Researcher: What surface does this 64-residue minibinder cover on dUTP diphosphatase from Thermanaerovibrio velox?

The target sequence is MIIMNMPSVEVRIRRGNGAEDLPLPSQGTPHSSGVDLRSVEEGVLMPGEVRSFGTGLFVEIPPGYEFQVRSRSGLALKNHVMVLNSPGTVDADYRGEIRVILYNAGSEPFEVKRGDRIAQMVLCPGF

The starting binder is DDDEKFDNIFNVYVSKPGITRVVLVYYRRDKDGKLLELEVNFADDFFTEEDRKEIVKLILKELQ

A model of the two together, with the target as the first chain:
């Protein structure tokens, strides 16, 4: 028997800035409302470097909610790469491209390829 | 960009006895409100094909 609970909250999302051929975000885990964010840009993040990477994603978040951009645990553990301002807040009135600020705390260069999953994003209620 | 390029995204909590999964749903409507596209993402293979068909049918019913 399947029981399904429909939510009261929807977000509008579109792909732009050359991300139109990338998949829409997918869940990071089966129990989470979080989605993986992919980079539309490429580059090498040198040790100690901080750089912003575009996702090509634009959202319209309903009032009373925000997205939070968070590190991916695999990148943090294996590559020592993190979202510098985690949790990076995307406010409900923000209409710009969602950008991810990565920091390489490791000792090796880290390559970001177009389409790589570089962060996760979770919808959170505000207070 | 125009409204036709926007998707609506929400999570659905889907349960079988003892187990719950979050299913991610994207959909678009045209200017008249007709459903144009529906994408339902399952994060793992816990649900059988028959389960997935039932879940999609229930989502479609709610979106009509």
């Amino acid at each position: 028997m399947i029981i399904m609970n429909m939510p009261s909250v929807e977000v509008r999302i579109r792909r732009g800035n050359g991300a139109e051929d990338l998949p829409l975000p997918s869940q990071g885990t089966p129990h989470s409302s979080g989605v993986d964010l992919r980079s539309v840009e490429e580059g090498v993040l040198m040790p100690g470097e901080v750089r912003s990477f575009g996702t090509g994603l634009f959202v319209e978040i309903p009032p009373g909610y925000e997205f939070q951009v968070r590190s991916r645990s695999g990148l943090a553990l294996k590559n020592h790469v993190m979202v510098l301002n985690s949790p990076g807040t995307v406010d409900a009135d923000y209409r710009g491209e969602i950008r991810v600020i990565l920091y390489n705390a490791g000792s090796e260069p880290f390559e970001v390829k177009r389409g790589d999953r570089i962060a996760q994003m979770v919808l959170c209620p505000g207070f | 960009d125009d409204d036709e390029k926007f998707d609506n995204i929400f999570n659905v909590y889907v349960s079988k006895p003892g187990i719950t999964r979050v299913v991610l749903v994207y959909y678009r409507r045209d200017k008249d409100g007709k459903l144009l596209e529906l994408e339902v993402n399952f994060a793992d293979d816990f649900f059988t094909e028959e389960d997935r068909k039932e879940i999609v049918k229930l989502i479609l019913k709610e979106l009509q």

Modeller: It covers the target's N-terminal stretch, pairing with it backbone to backbone, and the loop from Leu24 to Ser33. Every structure and binding effect we discuss is computed, and none is measured.

Researcher: Binder Tyr13 makes a backbone hydrogen bond with target Asn5. Tyr13→Met would impair recognition. True?

Modeller: Not true; predicted recognition stays steady, so the starting design remains our baseline. Methionine keeps the bond, which needs no particular side chain.

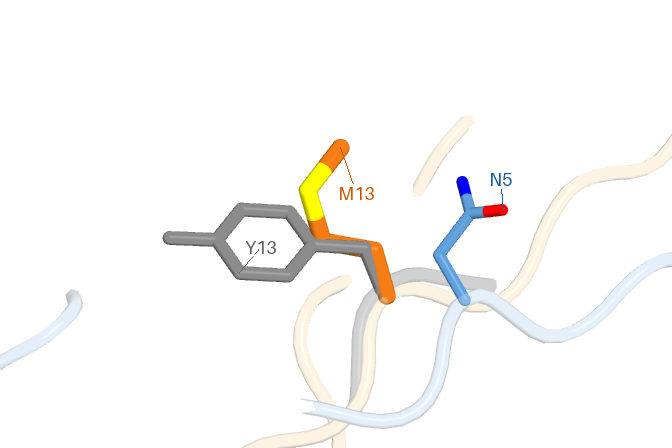
Tyr13→Met beside target Asn5, with the old side chain gray, the new one orange and the target blue. Only one of the repeated predictions is pictured each time, with dashes for its possible hydrogen bonds; the text follows the consensus of the predictions, so the two can differ.

Researcher: Binder Asp3 forms a salt bridge with target Arg12, and binder Glu39 grazes target Leu24. Should Asp3→Phe + Glu39→Lys be avoided?

Modeller: Yes, predicted binding drops. The mutant cannot be placed reliably on the target. Losing the salt bridge may matter, but either substitution could be responsible.

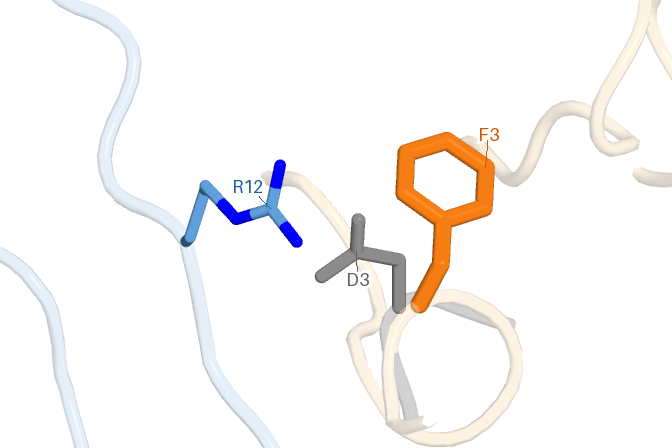
Asp3→Phe with target Arg12.

Researcher: Binder Phe10 rests against target Met6, Pro7 and Glu10, and binder Leu24 against target Ser26, Gln27 and Val35. Is Phe10→Gln + Leu24→His a better binder than the baseline?

Modeller: No, it is predicted to be poorer. No trustworthy bound arrangement emerges. Both positions become more polar, which may disrupt packing at either.

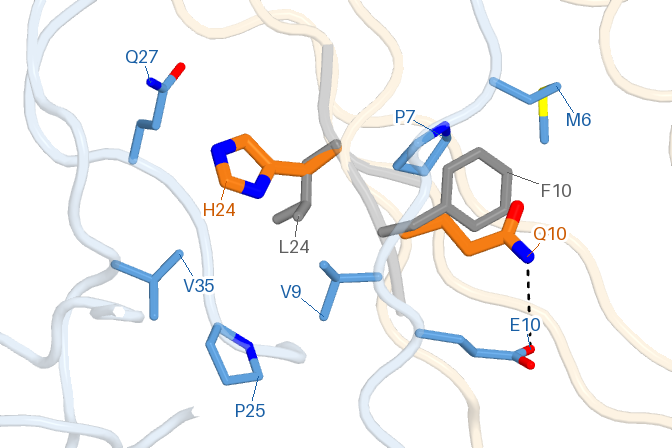
Phe10→Gln + Leu24→His with target Met6, Pro7, Glu10, Gln27 and Val35.

Researcher: Phe10→Ile + Val22→Pro replaces that same phenylalanine, plus a valine that touches target His31 and hydrogen-bonds through its backbone to Gln27 and Pro30. Does this mutant bind more poorly?

Modeller: No, modelled binding is comparable, and the baseline stands. Isoleucine still meets target Pro7 and Glu10, perhaps preserving enough packing. Proline, lacking a backbone NH, only brushes the loop.

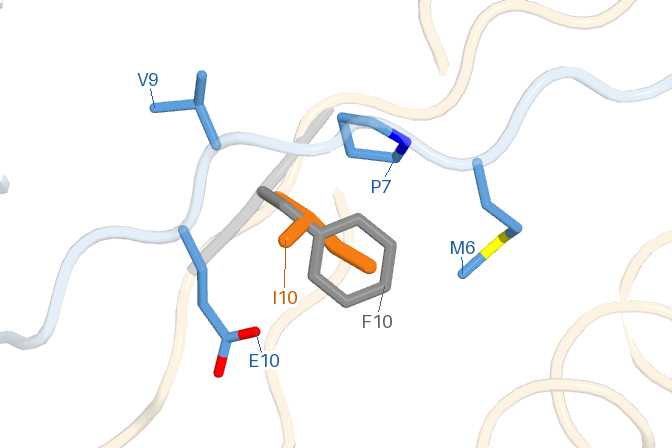
Phe10→Ile with target Met6, Pro7, Val9 and Glu10.

Researcher: Binder Asp7 pairs its backbone with target Ile13. True or false: Asp7→Tyr binds less tightly than the baseline.

Modeller: False; it is predicted to bind more tightly and becomes the baseline. Tyrosine keeps the pairing and reaches target Leu24, probably covering a hydrophobic patch that aspartate suits poorly.

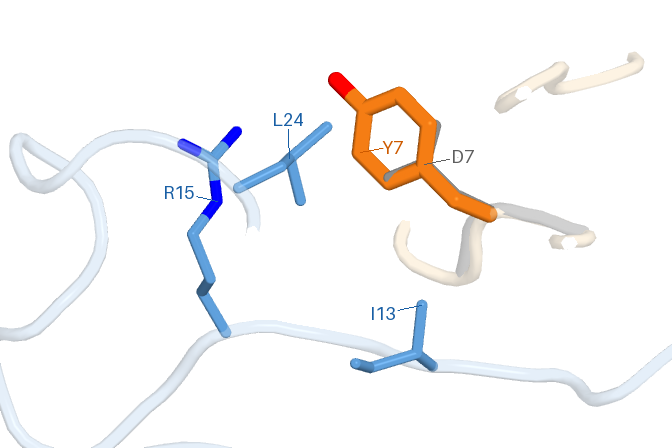
Asp7→Tyr with target Ile13, Arg15 and Leu24.

Researcher: Val22→Pro alone, replacing the valine bonded to target Gln27 and Pro30, would impair recognition. True?

Modeller: Not true; computed recognition holds steady, and the baseline keeps valine. Proline loses both bonds and only skims target Gln27, Pro30 and Ser32. The contacts do not explain why that costs so little.

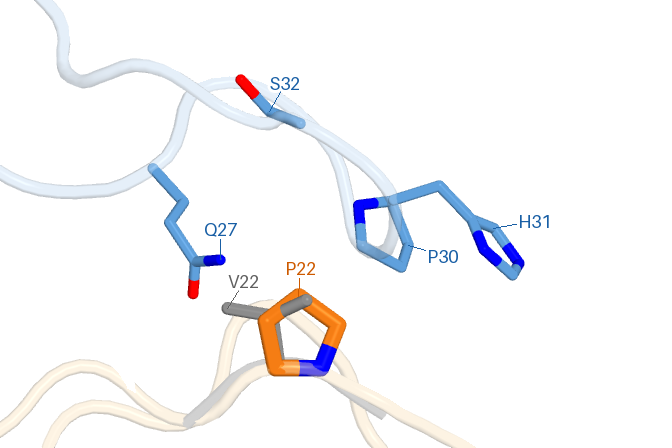
Val22→Pro with target Gln27, Pro30, His31 and Ser32.

Researcher: Binder Tyr7 and Tyr26 both contact target Ile13 and Leu24, and the latter also lies against target Pro25, hydrogen-bonding to its backbone. Should Tyr7→Leu + Tyr26→Val be avoided?

Modeller: Yes, expected binding drops. Leucine keeps the same partners, but valine retains only target Leu24. The shorter reach and missing hydroxyl at binder position 26 are plausible causes, though the two substitutions are not separated.

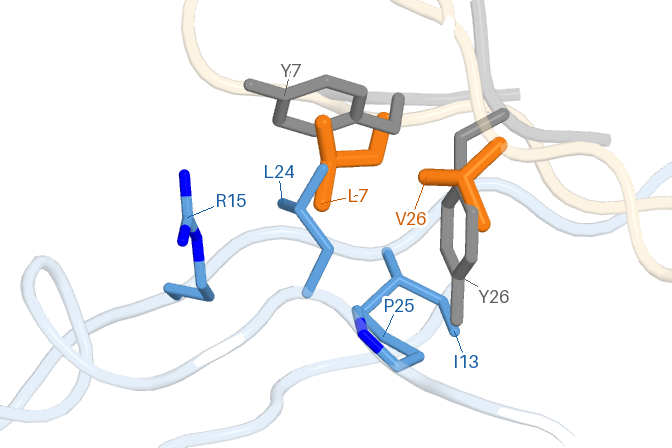
Tyr7→Leu + Tyr26→Val with target Ile13, Arg15, Leu24 and Pro25.

Researcher: Leu58, on the binder's helix, leans on target Met4. Is Leu58→Tyr the better binder?

Modeller: No, the predictions put them on par, so leucine stays. Tyrosine adds a hydrogen bond to target Met4's backbone and contact with Met6. Binder Val12 loses both methionines, which may cancel the gain.

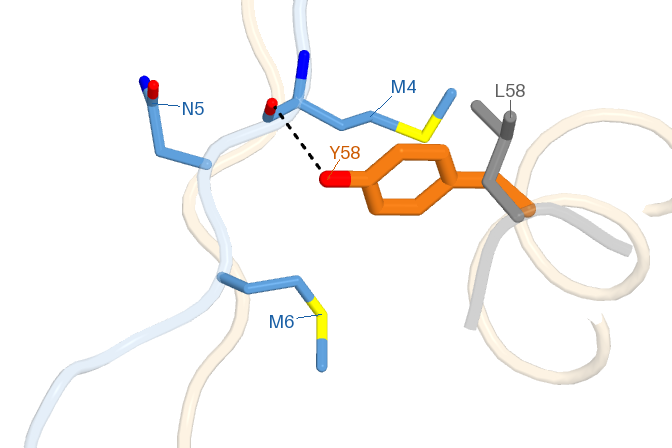
Leu58→Tyr with target Met4, Asn5 and Met6.

Researcher: Return to binder Val22, against target Gln27, Pro30 and His31. Is it true that Val22→Tyr binds more poorly?

Modeller: No, predicted binding is comparable, and the baseline is unchanged. Tyrosine keeps the bond to target Pro30 and contact with His31, losing the Gln27 bond. This position seems to tolerate quite different shapes.

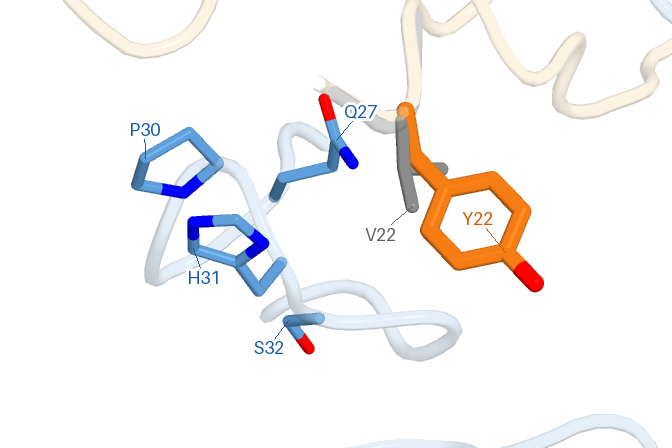
Val22→Tyr with target Gln27, Pro30, His31 and Ser32.

Researcher: Ile59, on the binder's helix, touches target Met4. True or false: Ile59→Asn binds less tightly.

Modeller: True, it is modelled to bind less tightly. Asparagine still meets the methionine, but a polar amide probably suits that greasy neighbour less well. Elsewhere, binder Asp3 loses its salt bridge with target Arg12.

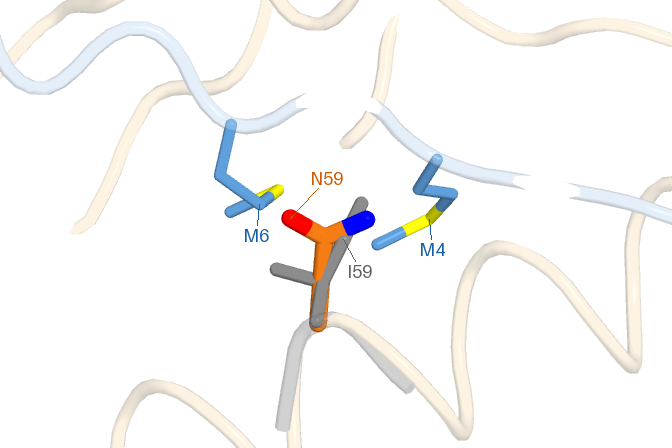
Ile59→Asn with target Met4 and Met6.

Researcher: Binder Tyr7 pairs with target Ile13 and covers target Leu24, while binder Ser15 pairs with target Ile3. Tyr7→Ile + Ser15→Ile would impair recognition. True?

Modeller: True, predicted recognition is impaired. Those contacts all survive, although binder Leu24 slips away from target Ser26 and Gln27. Isoleucine may be a poor stand-in for the broad tyrosine ring, but the cause is unresolved.

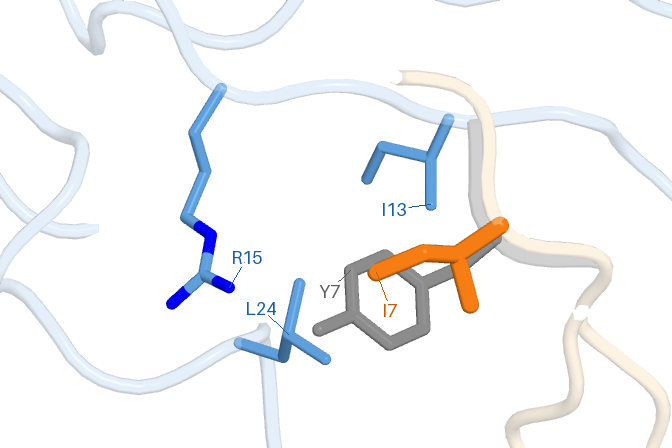
Tyr7→Ile with target Ile13, Arg15 and Leu24.

Researcher: Binder Asn8 makes only glancing contact with target Glu10, Val11 and Arg12. Should Asn8→Phe be avoided?

Modeller: Not necessarily; it is predicted to be neutral, though it is not carried forward. The ring settles against target Glu10 and Arg12, charged residues that may offer little hydrophobic reward.

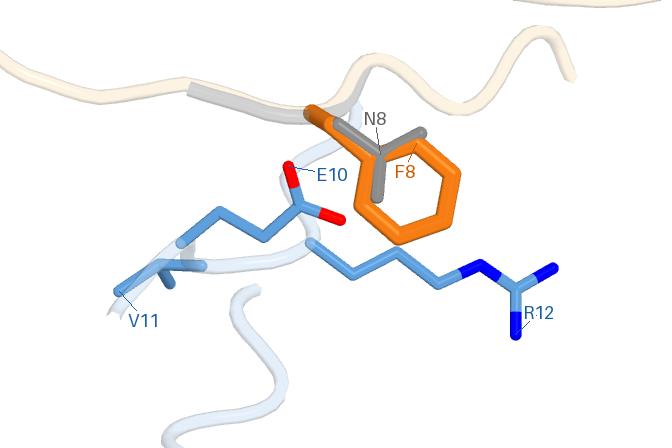
Asn8→Phe with target Glu10, Val11 and Arg12.

Researcher: Binder Tyr13 still pairs with target Asn5. Is Tyr13→Ile a better binder than the baseline?

Modeller: No, they are computed to be on par, and tyrosine stays. The backbone bond persists, as with methionine, suggesting that the main chain does the work here.

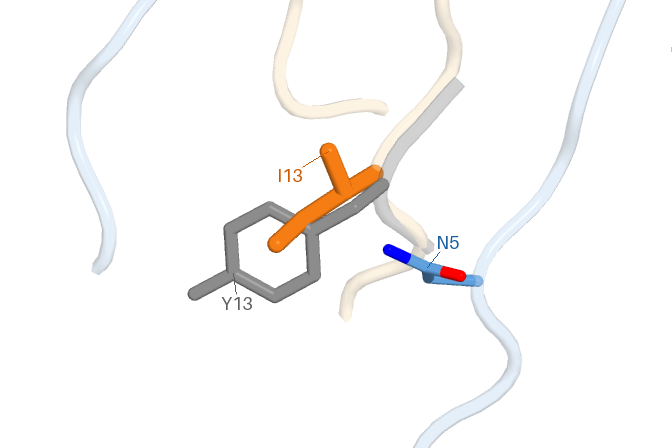
Tyr13→Ile with target Asn5.

Researcher: Phe6, in a binder loop, sits against target Arg12, Ile13, Arg14 and Glu60, and binder Phe10 against target Met6, Pro7 and Glu10. Does Phe6→Trp + Phe10→Gln bind more poorly?

Modeller: No, it is predicted to bind more strongly, and both substitutions enter the baseline. Tryptophan keeps the old partners and extends to target Phe58 and Val59. Glutamine touches target Met6 and hydrogen-bonds to Pro7's backbone. Either gain could outweigh the lost Arg12 salt bridge and Glu10 contacts on the target. Glutamine's presence here also casts suspicion on binder Leu24→His in the earlier pair, without proving it harmful.

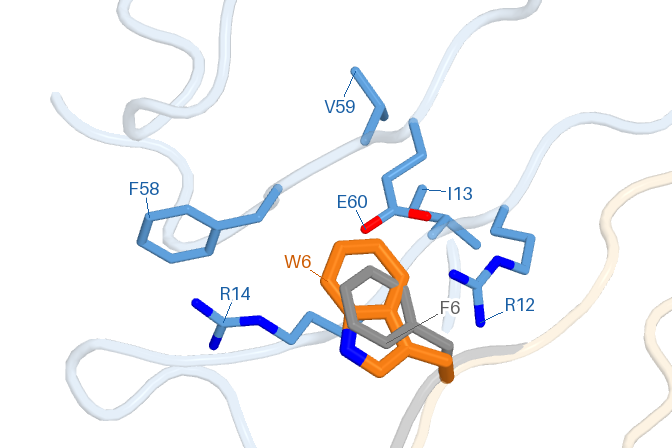
Phe6→Trp with target Arg12, Ile13, Arg14, Phe58, Val59 and Glu60.

Researcher: Pro17, in a binder loop, scarcely reaches target Met1, and binder Leu58 rests on target Met4. True or false: Pro17→Arg + Leu58→Tyr binds less tightly.

Modeller: False; modelled binding is tighter, and both join the baseline. Arginine still only grazes target Met1, while tyrosine spans Met4 and Met6 and hydrogen-bonds to the latter's backbone. That fit may help, but Leu58→Tyr alone is neutral on an earlier baseline, so the arginine or the changed surroundings may matter.

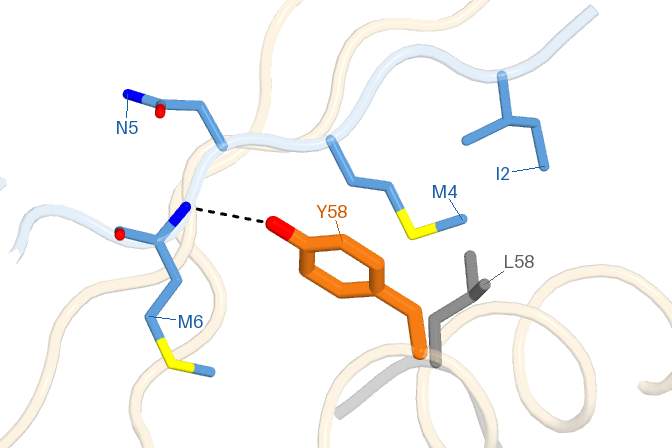
Leu58→Tyr with target Ile2, Met4, Asn5 and Met6.

Researcher: Binder Trp6 covers target Arg12 to Arg14 and Phe58 to Glu60, and binder Glu54 touches target Met4. Trp6→Arg + Glu54→Leu would impair recognition. True?

Modeller: True, recognition is expected to suffer. Arginine forms a salt bridge with target Glu60, but gives up most of the ring's packing and puts positive charge beside target Arg14. Leucine hardly reaches the methionine, so both substitutions may contribute.

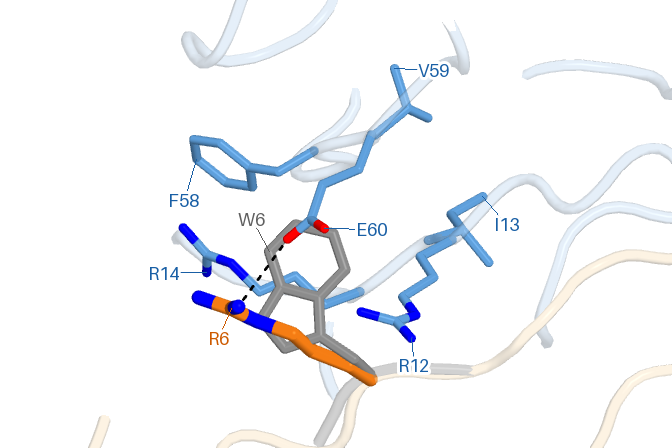
Trp6→Arg with target Arg12, Ile13, Arg14, Phe58, Val59 and Glu60.

Researcher: Binder Arg21 lies on target Pro30. Binder Tyr26 contacts target Ile13, Leu24 and Pro25, bonding to that proline's backbone. Should Arg21→Glu + Tyr26→Arg be avoided?

Modeller: Yes, predicted binding drops sharply. Glutamate still meets target Pro30. The new arginine keeps the hydrogen bond and target Leu24, but loses packing against Ile13 and Pro25. A charge probably suits this hydrophobic patch badly, although the charge reversal at binder position 21 may also hurt.

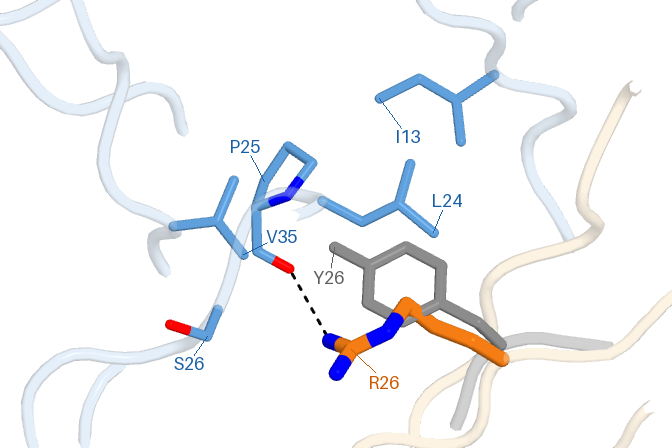
Tyr26→Arg with target Ile13, Leu24, Pro25, Ser26 and Val35.

Researcher: Which design comes out best overall?

Modeller: The one carrying Phe6→Trp + Asp7→Tyr + Phe10→Gln + Pro17→Arg + Leu58→Tyr. It is predicted to bind far better than the starting design, with a confidently modelled interface.

Its sequence is DDDEKWYNIQNVYVSKRGITRVVLVYYRRDKDGKLLELEVNFADDFFTEEDRKEIVKYILKELQ

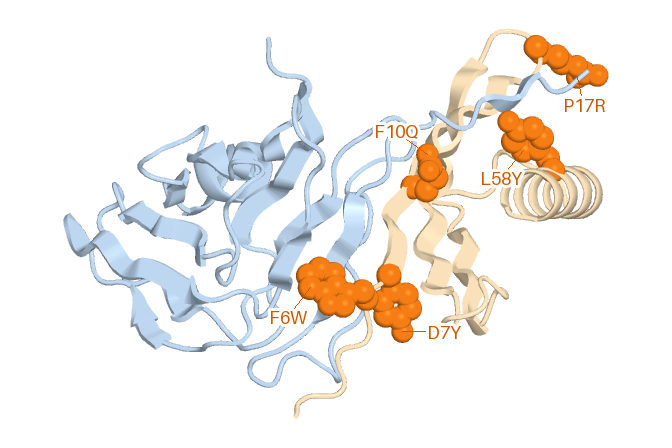
The final complex, with the target pale blue, the binder pale orange and side chains that differ from the start as orange spheres.

Researcher: What does this target want from a binder?

Modeller: The predictions favor a strand whose positions 7, 9, 13 and 15 pair with the backbones of target Ile13, Val11, Asn5 and Ile3, supported by large aromatic side chains. Binder Tyr7 over target Leu24 has the clearest evidence, since it helps alone. Paired substitutions point to binder Trp6 reaching target Phe58 and Val59, and binder Tyr26 combining packing with a hydrogen bond at target Pro25.

Around target Met4 and Met6, they favor a hydrophobic residue at binder position 59. In combination with other substitutions, they also favor side chains that both pack and hydrogen-bond to the target's backbone, such as binder Gln10 and Tyr58. Binder positions 8, 13 and 22 tolerate the replacements tried, without benefit.

The predictions argue against a polar residue at binder position 59 and, less certainly because the substitutions come paired, against histidine at 24, aliphatic replacements for the tyrosines at 7 and 26, and arginine in place of the rings at 6 and 26.